Nanobody design against a Salinimicrobium response regulator receiver domain

The target was a Salinimicrobium protein containing a response regulator receiver domain, and the sequence used may cover only that domain. Its site lay mainly in the C-terminal portion, where a helix runs through a loop into a strand, beside a further loop and helix near the chain's end. The binder was a 116-residue nanobody (VHH), numbered sequentially like the target and not by an antibody scheme.

Target sequence: MKTNRELEILIVEDDLIISRLHKFSLKGALKNDIKIVGNGREALSYLDEVAEEKQKILVLLDLNMPVMNGWDFLEACHTRPYANQLVVMVVTSSLFRHDNKRALDYPRVMGFYSKPLRKEHIPQILEHPEVAPLIS

Starting nanobody: EVKLVESGGGLVQPGGSLRLSCAASGSLLRFNRVGWYRQTPGKQRDLVADILLGGIKTYGDSVKGRFTISRDNTKNTVYLQMNSLKPEDTAVYYCYGLELNGKMYWGQGTQVTVSS

Here is the predicted structure of the unmutated complex.
């Protein structure tokens, strides 16, 4: 399994420094193309355009964003035809105690991390069984 | 470090049933999700079923209605009841647990073969 067309990687983060850092960290471990968008509306628009072309989409999602936040994104994508193609890893600065429980109650949210991602988190994210075989 | 150990795999005829068990060496309550993936040769692991800490159960489309996941938190064991088995259910079945911090734990896998 070897084509960039099978896996899309999407970073949804309004902080340009953080999003570029995460892109750099991922590119150290894989060759797949990585898309960055700044809010949930842009993320949904992008996914609505490209999801039919992809087997899986790894989404690194910040919860706190302008225009459309991460919670609104999770609610909106839940009813999309491509919902089961998403592997969502929440990466956020939120320190509210119940946010991790709330996020992880969404069936396609598979991880909850503090931003910025740490060195040890990259392998954990990339080893997910719905992601790992599609990495090039 | 928690270990997950699967049992109950084997050879079964089409239409038959098997019950898989996954014993954890520690508390299942440390996991936000526990469940089962399966892998056929040459393919990626696919979700079979899992159960969230709050009790929500999810199933893969191909097994819905035939498989039932459950857990016993006092025995720290997850079960997968597989009914009406088909040849396409042949796979290695992996128990998994997902911690709140995003760390995944995997068992070694148990083979299920559905064949005449």
């Amino acid at each position: 399994m070897k084509t960039n067309r099978e896996l899309e990687i999407l970073i949804v983060e309004d902080d340009l420094i953080i999003s570029r850092l995460h892109k750099f960290s991922l590119k150290g471990a894989l060759k797949n193309d990585i898309k960055i968008v700044g809010n949930g509306r842009e993320a949904l628009s992008y996914l609505d355009e490209v999801a039919e072309e992809k087997q899986k989409i790894l989404v690194l999602l910040d919860l706190n964003m302008p225009v459309m936040n991460g919670w609104d994104f999770l609610e909106a994508c839940h009813t999309r035809p491509y919902a089961n193609q998403l592997v969502v890893m929440v990466v956020t600065s939120s320190l509210f105690r119940h946010d991790n429980k709330r996020a992880l109650d969404y069936p396609r949210v598979m991880g909850f991390y503090s931003k910025p991602l740490r060195k040890e988190h990259i392998p954990q994210i990339l080893e997910h069984p719905e992601v790992a075989p599609l990495i090039s | 470090e928690v270990k997950l150990v699967e049992s109950g795999g084997g050879l079964v005829q089409p239409g038959g049933s098997l019950r898989l068990s996954c014993a954890a060496s520690g508390s299942l309550l440390r996991f936000n999700r526990v469940g089962w993936y399966r892998q056929t040769p040459g393919k990626q692991r696919d979700l079979v079923a899992d159960i969230l800490l709050g009790g929500i159960k999810t199933y893969g489309d191909s097994v819905k209605g035939r498989f039932t996941i459950s857990r016993d938190n006092t025995k720290n064991t997850v079960y997968l009841q597989m009914n009406s088995l088909k040849p396409e259910d042949t796979a290695v079945y992996y128990c998994y647990g997902l911690e709140l911090n995003g760390k995944m734990y995997w068992g070694q896998g148990t083979q299920v073969t559905v064949s005449s």

All structures and binding changes here were computed predictions, and none was measured. Each candidate was built from the best design so far, called the working design, and compared with it.

At the start, the binder's CDR1 residues Asn32 and Arg33 hydrogen-bonded to the backbone of target Leu104 and Pro107, respectively, and its CDR2 residue Leu52 rested against target Asp105. Binder Tyr37, Gln44, Arg45, Met104 and Trp106 covered the patch formed by target Pro129, Glu130 and Pro133.

Candidate 1. The binder swaps were Thr58 to Ile in CDR2 and Gly102 to Tyr in CDR3. Thr58 had grazed target Pro107, and Gly102 had made no consistent contact. Relative to the working design, the pair weakened the predicted association, and it was dropped. The binder found no reliable placement. Both swaps added bulk, but neither could be singled out as the cause.

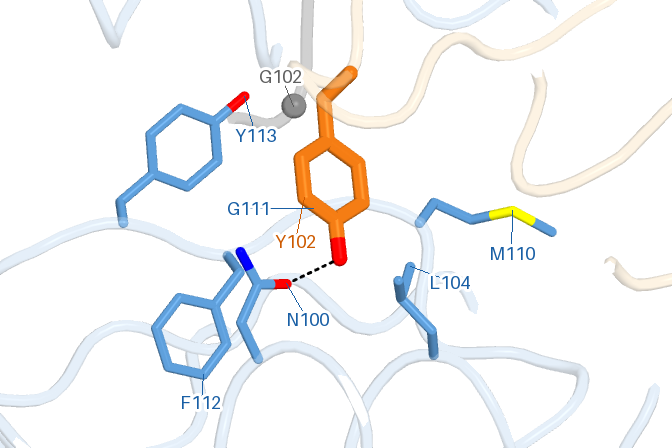
Gly102 to Tyr near target Leu104, Met110, Gly111 and Phe112, with the old side chain in gray, the new one in orange and target residues in blue. Dashes in these pictures mark polar contacts in a single prediction; the text follows the consensus of the predictions, so the two can differ.

Candidate 2. Arg33 went to Leu in CDR1 and Leu100 to Tyr in CDR3. Arg33 had bonded to the backbone of target Pro107 and lain against Pro107 and Met110, while Leu100 had only brushed target Leu104. Given these swaps, predicted binding dropped, and neither was kept. The docking was uncertain. A leucine side chain cannot donate hydrogen bonds, which may have mattered, although the larger tyrosine could also have contributed.

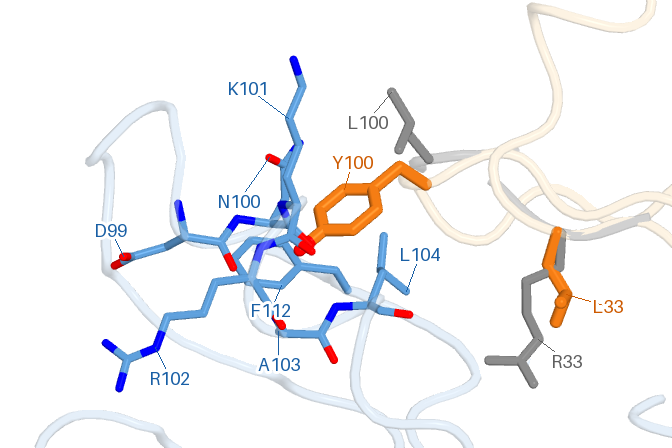
Arg33 to Leu and Leu100 to Tyr, overlaid on the earlier design's pose, with target Asn100, Lys101, Leu104 and Phe112.

Candidate 3. Asn32 went to Met in CDR1 and Gly102 to Pro in CDR3. Asn32 had bonded to the backbone of target Leu104, whereas Gly102 had lacked a regular partner. With both applied, predicted binding went up sharply, and this became the working design. Met32 made no lasting contact, but Pro102 settled against target Gly111 and Phe112. Binder Arg33 also gained hydrogen bonds to the backbone of target Leu104, Tyr106 and Val109. Proline may have stiffened CDR3 against the strand, and removing Asn32 may have freed Leu104 for Arg33. The two contributions could not be separated.

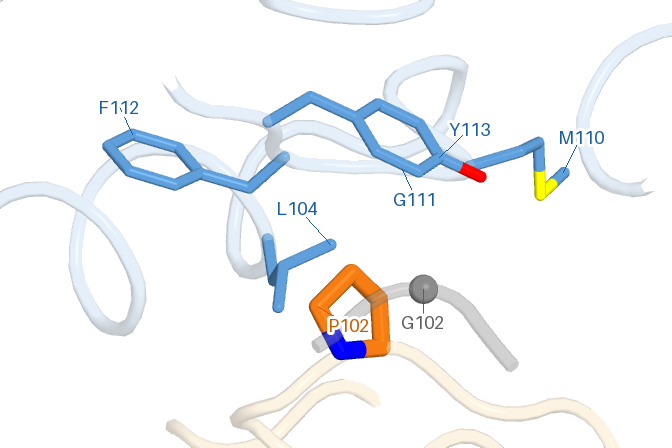
Gly102 to Pro beside target Leu104, Met110, Gly111, Phe112 and Tyr113.

Candidate 4. Met104 in the binder's CDR3, by then lying against target His128, was swapped to Asn. The swap appeared to impair predicted binding severely and was discarded. No dependable complex emerged. Asparagine is shorter and more polar than methionine, so it probably could not supply the same nonpolar cover for this part of the target.

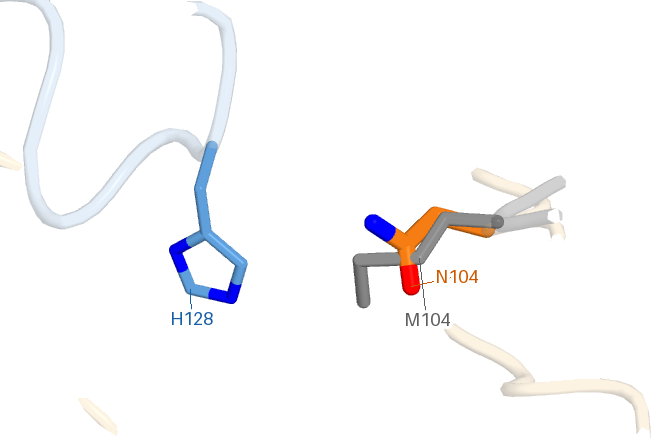
Met104 to Asn next to target His128.

Candidate 5. Gly54 in CDR2, whose backbone had hydrogen-bonded to target Asp105, was swapped to Ala. The binder bearing Ala54 was predicted to engage the target less tightly than the working design, which was retained. Ala54 merely skimmed Asp105. Binder Leu53 lost its own backbone bond to Asp105 and its contact with target Lys101, and binder Thr58 came away from Pro107. In exchange, binder Met32 reached target Lys101 and Leu104, and binder Tyr59 made a backbone bond to target Asn84. Even a methyl group seemed to disturb the way the loop presented its backbone to the aspartate.

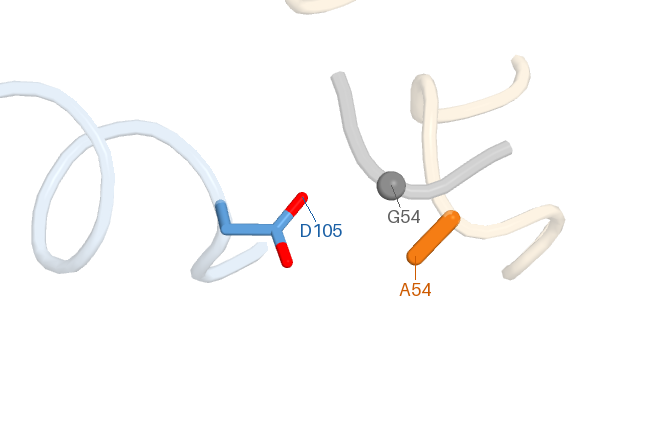
Gly54 to Ala next to target Asp105.

Candidate 6. Leu52 went to Phe and Leu53 to Pro, both in CDR2. Leu52 had rested on target Asp105 and Pro107, while Leu53 had touched Lys101 and bonded through its backbone to Asp105. This variant was predicted to bind far less tightly than the working design and was set aside. Its position on the target was unresolved. Proline has no backbone NH to offer a carboxylate, and phenylalanine may have crowded the loop, so either could have been responsible.

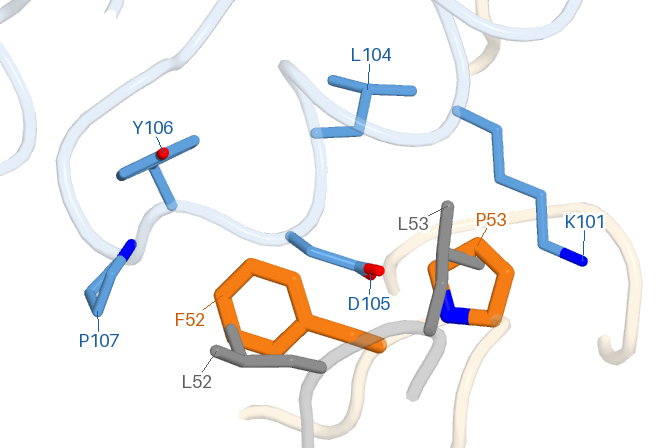
Leu52 to Phe and Leu53 to Pro with target Lys101, Leu104, Asp105, Tyr106 and Pro107.

Candidate 7. Gly54, the CDR2 residue bonded through its backbone to target Asp105, was swapped to Leu. Relative to the working design, this greatly weakened the predicted association, and glycine stayed. The binder had no well-defined docking. Together with the alanine result, this suggested that the turn needed glycine's small size or its backbone freedom.

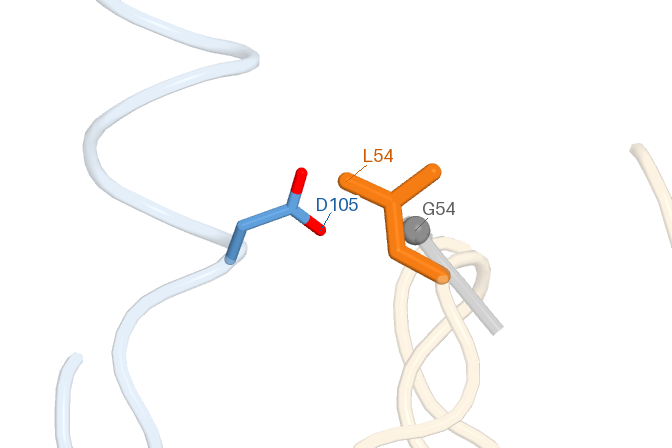
Gly54 to Leu next to target Asp105.

Candidate 8. Leu52 in CDR2, which had lain against target Asp105 and Pro107, was swapped to Val. Given this swap, predicted binding rose, and Val52 entered the working design. Valine kept only the Asp105 contact. Elsewhere, binder Met32 came to rest on target Lys101 and Leu104, and binder Tyr37 on Pro129. Binder Arg45, Leu53 and Thr58 lost their packing on target Pro129, Lys101 and Pro107, respectively. The shorter side chain may have let the binder seat itself better, though the contacts traded did not clearly explain the gain.

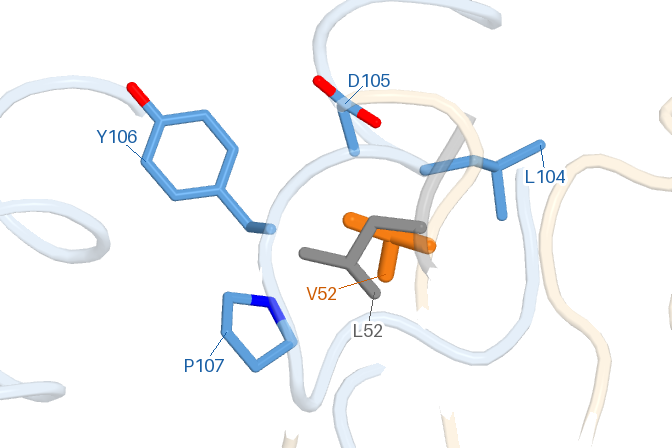
Leu52 to Val beside target Leu104, Asp105, Tyr106 and Pro107.

Candidate 9. Leu100 in the binder's CDR3, which had leaned on the target helix at Asn100 and Lys101, was swapped to Ile. With this applied, predicted binding went up, and the swap was carried forward. Ile100 touched the same residues, so the contacts offered no explanation. Isoleucine branches closer to the backbone, which may have steadied the loop or improved its fit.

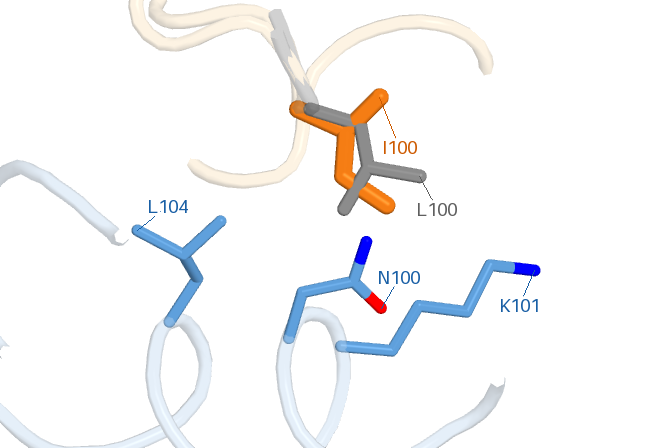
Leu100 to Ile with target Asn100, Lys101 and Leu104.

Candidate 10. Leu53 went to Lys and Thr58 to Ile, both in CDR2. The backbone of Leu53 had bonded to target Asp105, and Thr58 had lightly touched Asn84 and Pro107. The pair appeared to impair predicted binding heavily and was not adopted. No trustworthy placement resulted. Lysine might have repelled the nearby target Lys101, but Ile58 had also featured in candidate 1, and neither swap was tested alone.

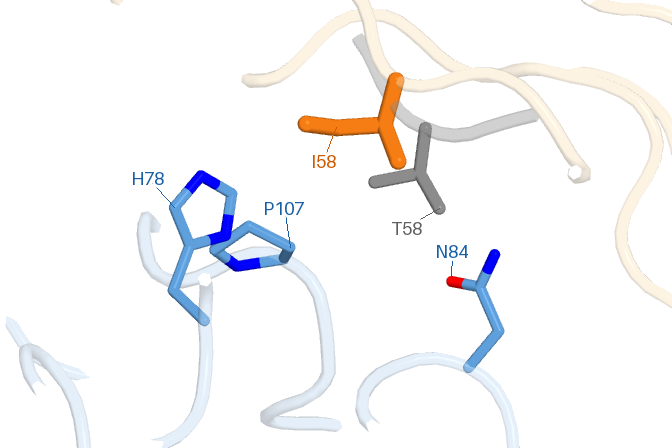
Thr58 to Ile near target His78, Asn84 and Pro107.

Candidate 11. Arg33 went to Leu in CDR1 and Val52 to Lys in CDR2. Arg33 had bonded to the backbone of target Leu104, Tyr106 and Val109 and lain on Met110, while Val52 had touched Asp105. The binder bearing both was predicted to engage the target much less tightly, so the working design stood. Its docking could not be established. Losing the hydrogen-bonding side chain at 33 was a plausible cause, as was forcing a long, charged one into a place that suited valine.

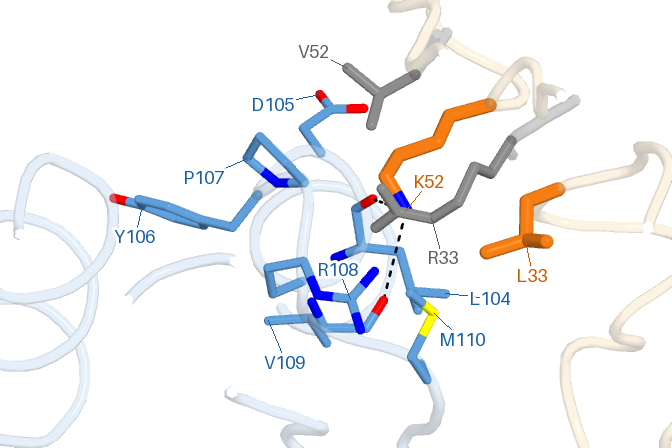
Val52 to Lys and Arg33 to Leu along the target stretch from Leu104 to Met110.

Candidate 12. Pro102 in CDR3, which had sat against target Gly111, was swapped to Phe. This variant was predicted to bind far less tightly than the working design, and proline stayed. Phe102 spread across target Leu104, Val109, Met110, Gly111 and Phe112, but binder Arg33, Tyr37 and Val52 lost their packing on target Met110, Pro129 and Asp105, respectively. Binder Arg45 regained target Pro129, and binder Asp46 formed a salt bridge with target Lys56 while approaching the like charge of Glu130. The large ring probably gained its local contacts by shifting the rest of the binder.

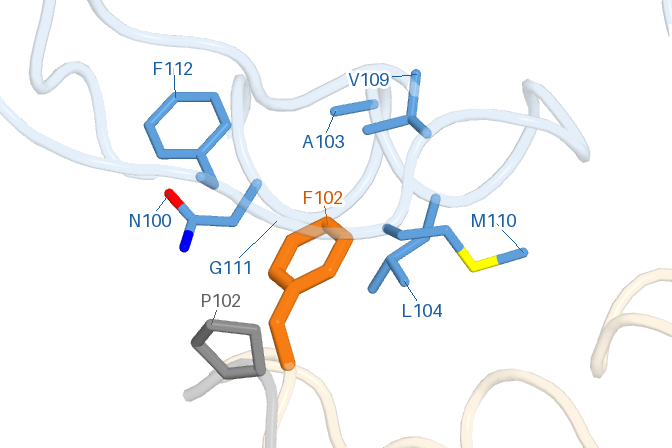
Pro102 to Phe among target Leu104, Val109, Met110, Gly111 and Phe112.

Candidate 13. Gly54 went to Leu and Ile56 to Tyr, both in CDR2. Gly54 had made a backbone bond to target Asp105, and Ile56 had rested on Pro107. Relative to the working design, the pair weakened the predicted association substantially and was dropped. Tyr56 still lay on Pro107 and Leu54 touched Asp105, but the backbone bonds from binder positions 53 and 54 were gone. Leu54 was the likelier cause, given its effect alone in candidate 7.

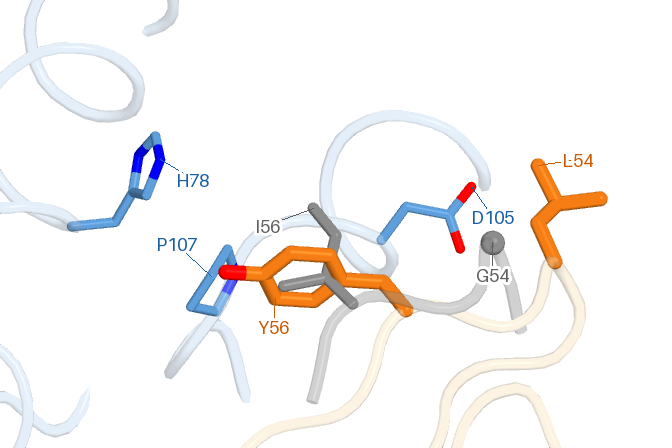
Ile56 to Tyr and Gly54 to Leu with target His78, Asp105 and Pro107.

Candidate 14. Arg33 in CDR1 was swapped to Lys. The arginine had bonded to the backbone of target Leu104, Tyr106 and Val109 and lain against Met110. Given this swap, predicted binding rose, and Lys33 joined the working design. Lysine kept all those contacts and added a bond to the backbone of target Pro107. Its compact ammonium group probably fitted among the loop's carbonyl oxygens better than arginine's broad, flat guanidinium.

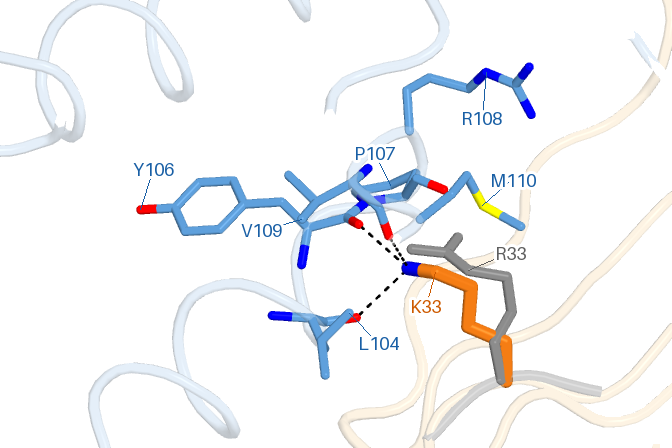
Arg33 to Lys with target Leu104, Tyr106, Pro107, Val109 and Met110.

Candidate 15. Thr58 went to Leu in CDR2 and Leu98 to Asp in CDR3. Thr58 had grazed target Asn84 and Pro107, and Leu98 had lain against Met110. With both applied, predicted binding went down steeply, and they were discarded. No convincing complex was obtained. Placing a carboxylate against methionine was likely costly, although Leu58 may have shared the blame.

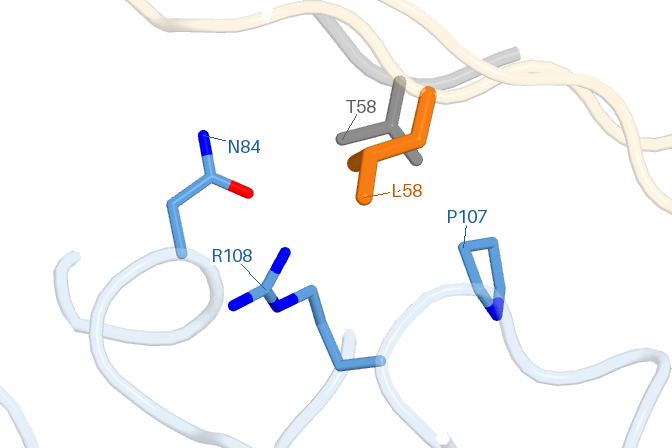
Thr58 to Leu near target Asn84, Pro107 and Arg108.

Candidate 16. Tyr59 in CDR2, whose backbone had bonded to target Asn84, was swapped to Phe. The swap appeared to have essentially no effect on predicted binding, and the working design kept tyrosine. Phe59 made the same bond, which suggested that the hydroxyl contributed little to a contact made by the main chain.

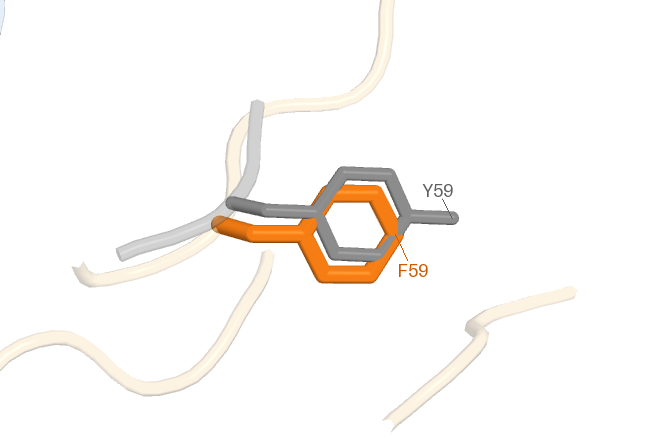
Tyr59 to Phe, with no target residue close enough to be drawn.

The best design overall was candidate 14, carrying Asn32 to Met, Arg33 to Lys, Leu52 to Val, Leu100 to Ile and Gly102 to Pro. It was predicted to bind far better than the starting nanobody, with a confidently modelled interface.

Final nanobody: EVKLVESGGGLVQPGGSLRLSCAASGSLLRFMKVGWYRQTPGKQRDLVADIVLGGIKTYGDSVKGRFTISRDNTKNTVYLQMNSLKPEDTAVYYCYGLEINPKMYWGQGTQVTVSS

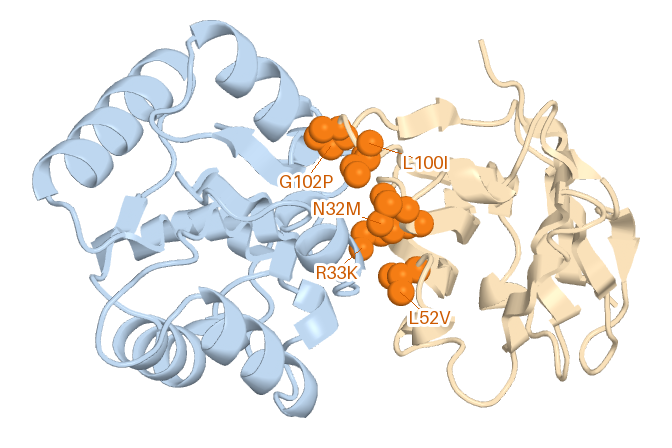
The whole final complex, with the target in pale blue, the binder in pale orange and side chains that differ from the start as orange spheres.

The predictions favored a positively charged hydrogen-bond donor at binder position 33, lysine over arginine, facing the target backbone from Leu104 to Val109. They also favored a CDR2 backbone free to bond to target Asp105 through Leu53 and Gly54, with a small nonpolar Val52 alongside. In CDR3 they favored moderately sized nonpolar side chains: Ile100 on the target helix, Pro102 on target Gly111 and Met104 near target His128 and Pro129. The best model also placed binder Met32 on target Lys101 and Leu104, Ile56 on Pro107 and Leu98 on Met110. Framework Tyr37, Gln44 and Trp106, never varied, covered the target's Pro129 to Pro133 patch, and binder Tyr59 and Asp61 bonded to target Asn84.

The predictions argued against replacing binder Gly54, placing an aromatic ring at 102 or putting the short, polar asparagine at 104. Leucine at 33, Phe or Lys at 52, Pro or Lys at 53, tyrosine at 56 or 100, Ile or Leu at 58 and aspartate at 98 appeared only in disfavored pairs, so the case against each was less certain.